Mutating a minibinder against a Prochlorococcus diphosphokinase

A tryptophan, set on a strand and offering its broad ring to any nonpolar partner, was the most distinctive residue of this site, which also took in a helical face and the beginning of the chain. The target was 2-amino-4-hydroxy-6-hydroxymethyldihydropteridine diphosphokinase from Prochlorococcus, an enzyme of folate synthesis. All structures and statements about binding here came from computation, and none from experiment.

Target sequence: MELSNLNIKNGLCISLGANIDSKFGSPLESLLICKPKIKEIINEWGDSSNEKKEEKSKFNANFFWSSIYETLPHGVDNEQPNYLNTLLLIKSNSFPKPSTKNAKLLLKELKKLERFFGREETPKGKKWLSRCLDLDILWWEDFHTVDEELTLPHPRFMNRNFVITPLSEILSRSQKITKFDDPKWSIN

Starting binder, 66 residues: MLRLKAFFNKKTNKLLIIIQDPDDPDRANAYVAKFDKKGNIIDIKQVADDYPTEDFEKLEDIEKLI

The binder's first strand paired with the target's N-terminal segment, while its other strands lay against the target from F157 to S172. Each trial was compared with the reference, the best design up to that point.

Trial 1 combined N29Q and A33I. Binder N29 had packed on target M158 and hydrogen-bonded to N159, while A33 only grazed S168. Predicted affinity fell sharply. The variant had no reliable binding pose, so its contacts could not be read. The longer amide may have been misplaced, or isoleucine may have crowded a space that suited alanine.

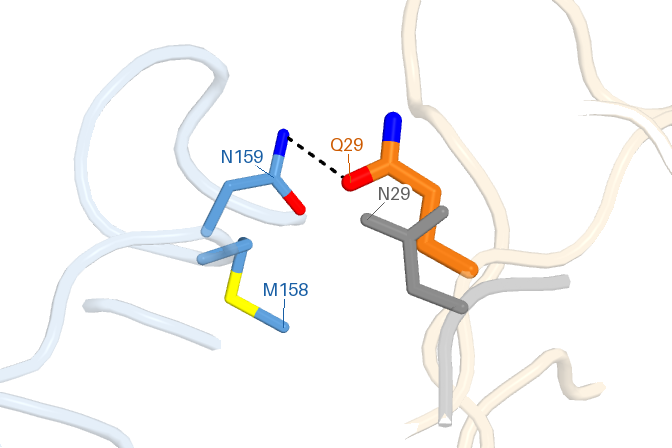
Binder mutation N29Q beside target M158 and N159, with the old side chain in gray, the new one in orange and target residues in blue. Here and below, any dashes link polar atoms that lie close in one sampled model; the text counts only contacts that most of the models share.

Trial 2 introduced L2H, F8L and K10W. Binder L2 had rested on target N10, W139 and F157, with a backbone hydrogen bond to N10. Binder F8 and K10 had paired with the backbones of target S4 and E2, and F8 also touched Q175. The set was computed to be highly unfavorable, and the complex could not be placed with confidence. A polar histidine plausibly suited the aromatic patch less than leucine, though either accompanying mutation could have contributed.

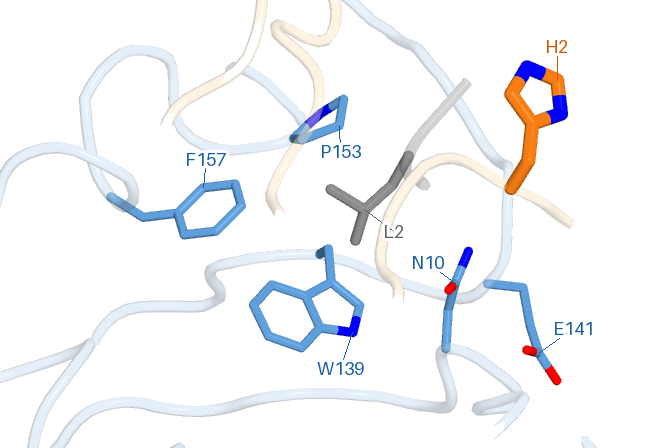
L2H, overlaid on the reference pose, near target N10, W139, P153 and F157.

In trial 3 the mutations were L4Q, L15Q and I44H. The original side chains had packed on target W139, S168 and I164, respectively. The modelled interface deteriorated. Binder Q4 stayed on W139, Q15 hydrogen-bonded to the backbone of S168, and H44 packed on I164 and T165 while bonding to T165 and S168. Binder I41 traded target Y69 for E169. Polar groups give up water on burial, and the new hydrogen bonds may not have repaid that cost.

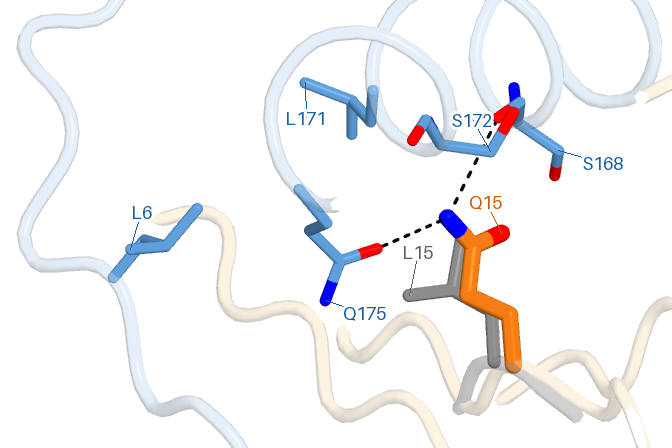
L15Q among target L6, S168, L171, S172 and Q175.

Trial 4 paired F35Y with I44M. Binder F35 had lain across target S168, E169 and S172, and I44 against I164. This variant was predicted to bind more weakly. Tyrosine added hydrogen bonds to S168 and the backbone of E169, and methionine kept the I164 contact, but binder I41 lost its packing on target Y69 and T165. Extra hydrogen bonds to this helix had again come without a net gain, perhaps because neighboring packing suffered.

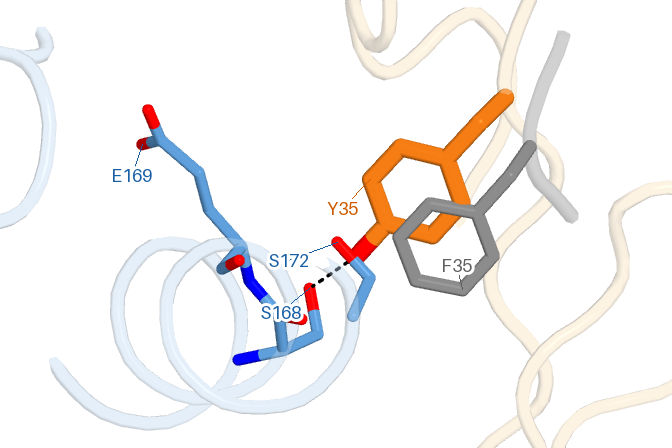
F35Y against target S168, E169 and S172.

Trial 5 brought together F7N, K10I and I44V. Binder F7 had packed on target N5, K10 had paired with the backbone of E2, and I44 had touched I164. Predicted affinity decreased greatly, and no trustworthy pose emerged. Asparagine is polar and a poor strand former, so it may have weakened the binder's first strand, but the three effects could not be separated.

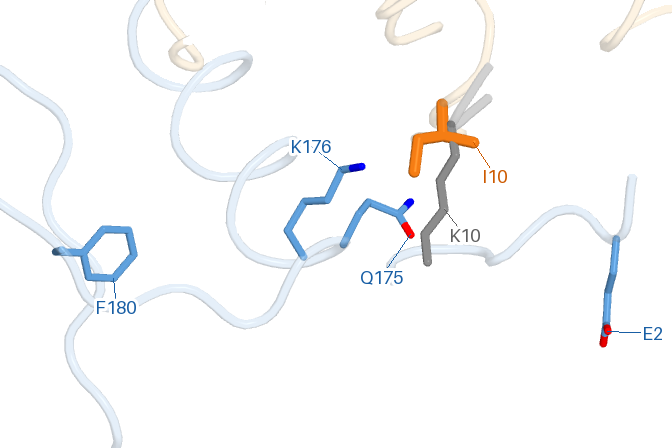
K10I with target E2, Q175, K176 and F180.

A33Y, K38Q and G39E made up trial 6. All the original residues had only brushed the target: A33 at S168, K38 at K176, and G39 at S172 and K176. The modelled interface deteriorated severely, leaving the binding mode uncertain. A light contact need not mean spare room, and tyrosine, like the earlier isoleucine, may have been too large at position 33. Replacing glycine could also have strained the binder's loop.

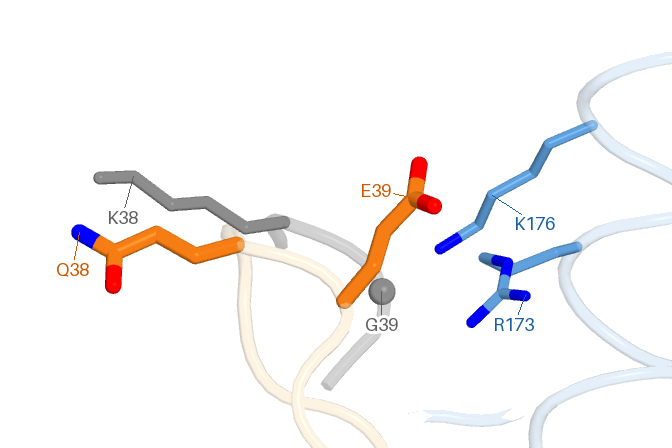
G39E and K38Q, overlaid on the reference pose, near target R173 and K176.

Trial 7 returned to the end of the first strand with F8N and K10V. Both original residues had paired with the target backbone, at S4 and E2, and the F8 ring had touched Q175. Predicted affinity fell. Binder N8 kept the bond to S4 but lost Q175, while V10 packed on E2 without the backbone bond. The strand's grip had probably loosened through these losses.

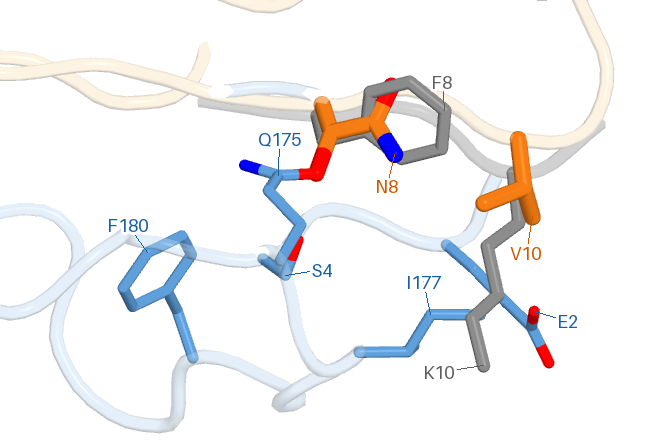
F8N and K10V near target E2, S4, Q175 and F180.

Trial 8 applied F7N, F8N and I66W. Binder F7 had touched target N5, F8 had engaged S4 and Q175, and I66 had packed on L3. The variant was predicted to bind far more weakly and had no dependable pose. F8N had been compatible with a defined complex in trial 7, which cast suspicion on F7N, the bulky tryptophan or the combination.

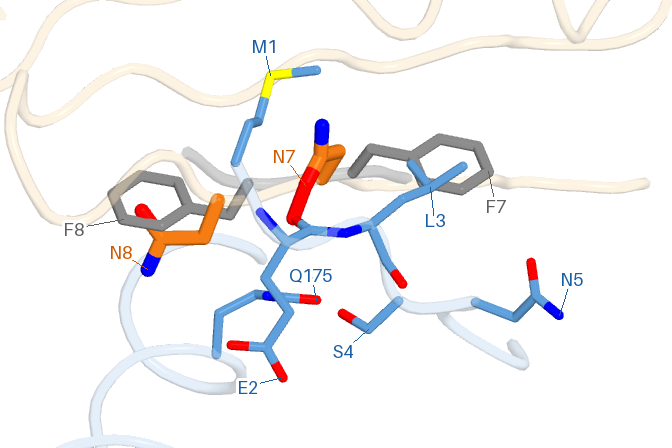
F8N and F7N beside target residues M1 through N5 and Q175.

Trial 9 joined K5S to Y31H. Binder K5 had made only glancing contact with target I8, whereas Y31 had hydrogen-bonded to the backbone of M158 and packed on I164. Predicted affinity rose, and this design became the reference, carrying both mutations forward. Histidine preserved both of tyrosine's interactions with a smaller ring, and serine lightly touched target S4, N5 and L6. Elsewhere, binder D23 gained a hydrogen bond to target H144, while binder L2 lost its packing on target N10 and binder E63 left target M1. The smaller side chains may have let the binder settle differently, though the contacts did not show which mutation mattered.

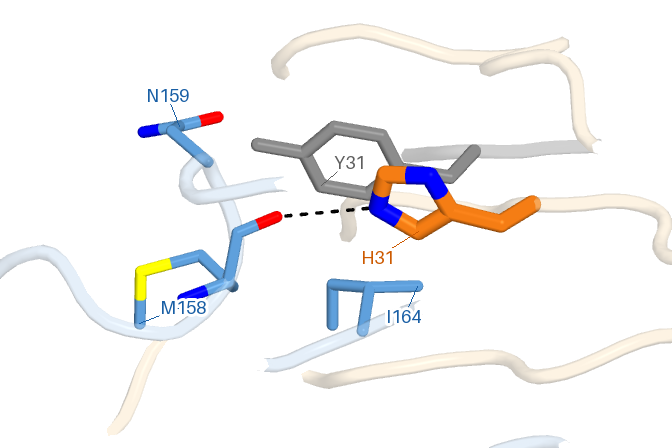
Y31H with target M158, N159 and I164.

Trial 10 tested L15I and D23E. Binder L15 had packed on target S168, and D23 had bonded to H144. The pair was computed to be unfavorable. Isoleucine packed on L171 and S172 instead, glutamate kept the H144 bond and added packing, and binder E63 regained target M1. These contacts offered no clear explanation, although both replacements tried at position 15 had given up leucine's packing on S168.

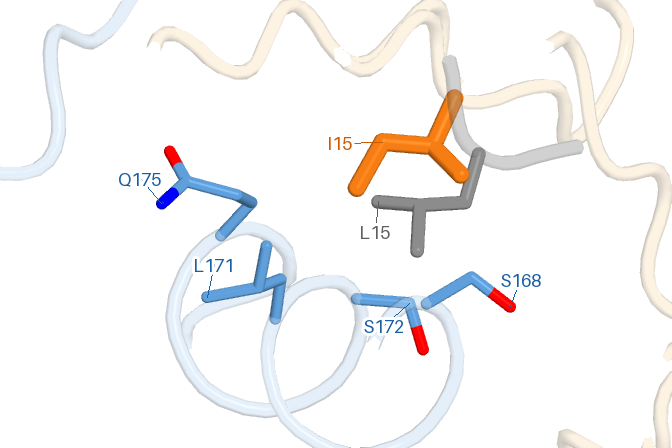
L15I near target S168, L171, S172 and Q175.

In trial 11, S5L accompanied F8K. In the current reference, binder S5 skimmed target S4, N5 and L6, and F8 only skimmed Q175. Predicted affinity decreased. The pose shifted, with leucine making little contact and lysine bonding to the backbone of target S172. Binder N29 gained a bond to N159, but D23 lost its bond to H144. The shift may have cost more than the new bonds supplied.

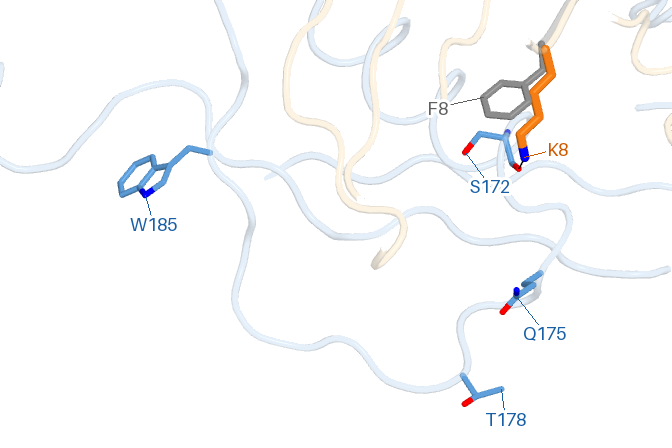
F8K with target S172, Q175, T178 and W185.

Trial 12 consisted of I19F and I44W. Binder I19 had packed on target F157 and M158, and I44 on I164. Predicted affinity fell steeply, and no convincing pose was found. Both aromatic rings were considerably larger than the isoleucines they replaced, and either may have held the binder's sheet away from the target.

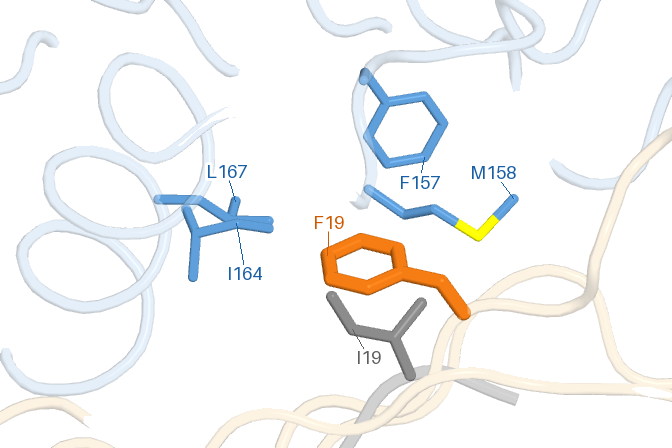
I19F among target F157, M158, I164 and L167.

Trial 13 combined L4I, F7L and I44V. In the reference, binder L4 packed on target I8 and W139 and paired with the backbone of L6. Binder F7 touched target L3 and W185, and I44 touched I164. The modelled interface improved greatly, and the variant became the reference with all three mutations.

The pose shifted, and binder I4 now paired with the backbone of target I8 while still packing on I8 and W139. Binder L7 nestled against target L6, T178, F180 and W185, and V44 rested on T165. Binder S5 gained packing on target L6 and a hydrogen bond to N7. Compact nonpolar side chains apparently allowed a better-fitting strand pairing. No single mutation could take the credit, and I44V had also been part of the large predicted loss in trial 5.

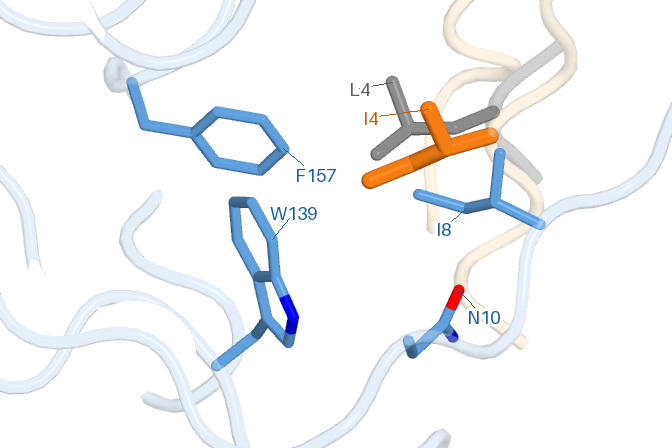
L4I beside target I8, N10, W139 and F157.

Trial 14 made the mutations Q20D and D23I. Binder Q20 had just reached target L3, and D23 had hydrogen-bonded to H144. The design was predicted to bind more weakly. Neither new residue held a lasting target contact, and the pose moved: binder I4 slipped from target I8 back to L6, and binder L2 lost its backbone bond to target N10. Isoleucine's side chain cannot hydrogen-bond, so the loss of the H144 link may have contributed.

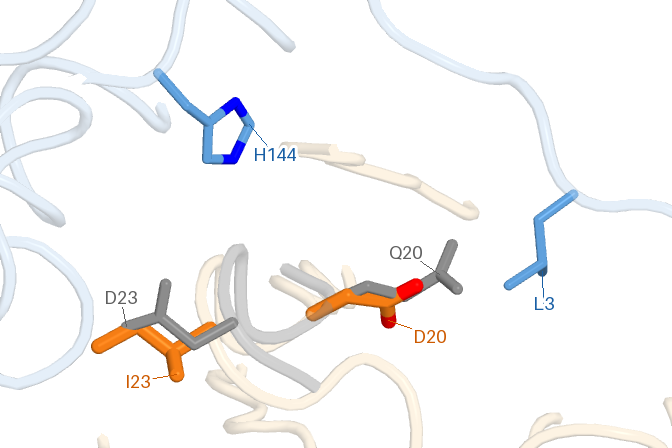
D23I and Q20D with target L3 and H144.

Trial 15 introduced S5N and L7M. Binder S5 had packed on target L6 and bonded to N7 and the backbone of L3, while L7 had packed among L6, T178, F180 and W185. The modelled interface deteriorated. Asparagine made only faint contact, and methionine lay on target L3 and N5 as the pose shifted. Binder F8 and K10 resumed their starting pairings with target S4 and E2, while binder I4 lost target I8 and F35 lost E169. The newer strand arrangement seemed to depend on serine, leucine or both.

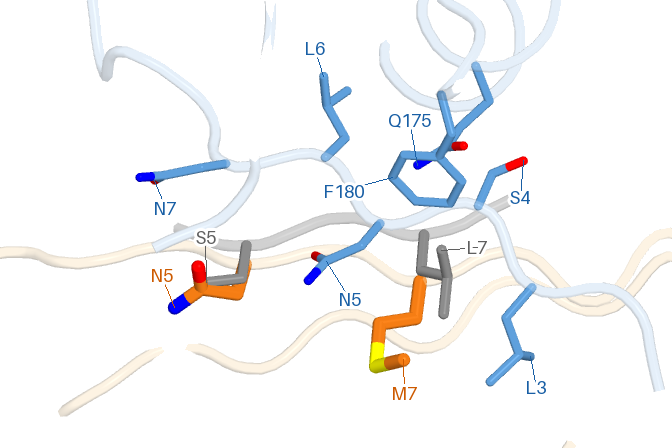
L7M and S5N near target L3, N5, L6, N7 and F180.

The best design overall was that of trial 13, carrying L4I, K5S, F7L, Y31H and I44V. It had a confidently modelled interface and was predicted to bind far more tightly than the starting design.

Final binder: MLRISALFNKKTNKLLIIIQDPDDPDRANAHVAKFDKKGNIIDVKQVADDYPTEDFEKLEDIEKLI

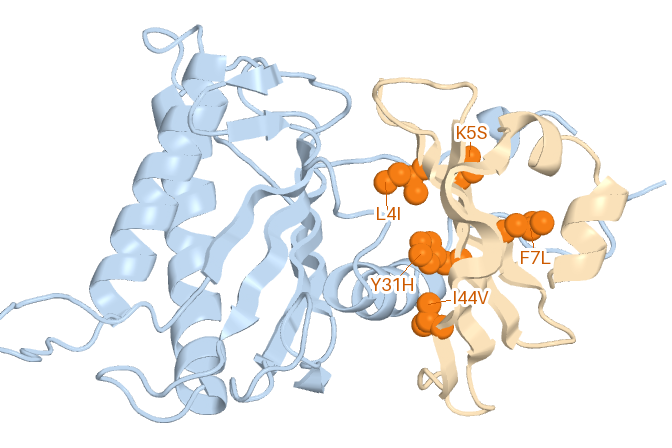
The whole final complex, with the target in pale blue, the binder in pale orange and the side chains that differ from the start as orange spheres.

The predictions favored a binder whose first strand paired with the target backbone at L6 and I8 on one side and T178 and F180 on the other. Along that stretch they favored leucine at binder position 2 and isoleucine at 4 against target W139, a small serine at 5, leucine at 7 reaching target F180 and W185, and retention of F8 and K10. Across the rest of the interface they favored nonpolar packing by binder L15, I19, F35 and V44 on the target surface from F157 to S172, with histidine at 31 bonding to the M158 backbone and aspartate at 23 to H144.

They disfavored designs with bulky replacements at binder positions 19, 33 or 44, asparagine at 7 or 8, or added polar groups facing the target's S168 helix. Because mutations always came in groups, these were preferences for combinations, in which a close fit appeared to matter more than extra size or extra hydrogen bonds.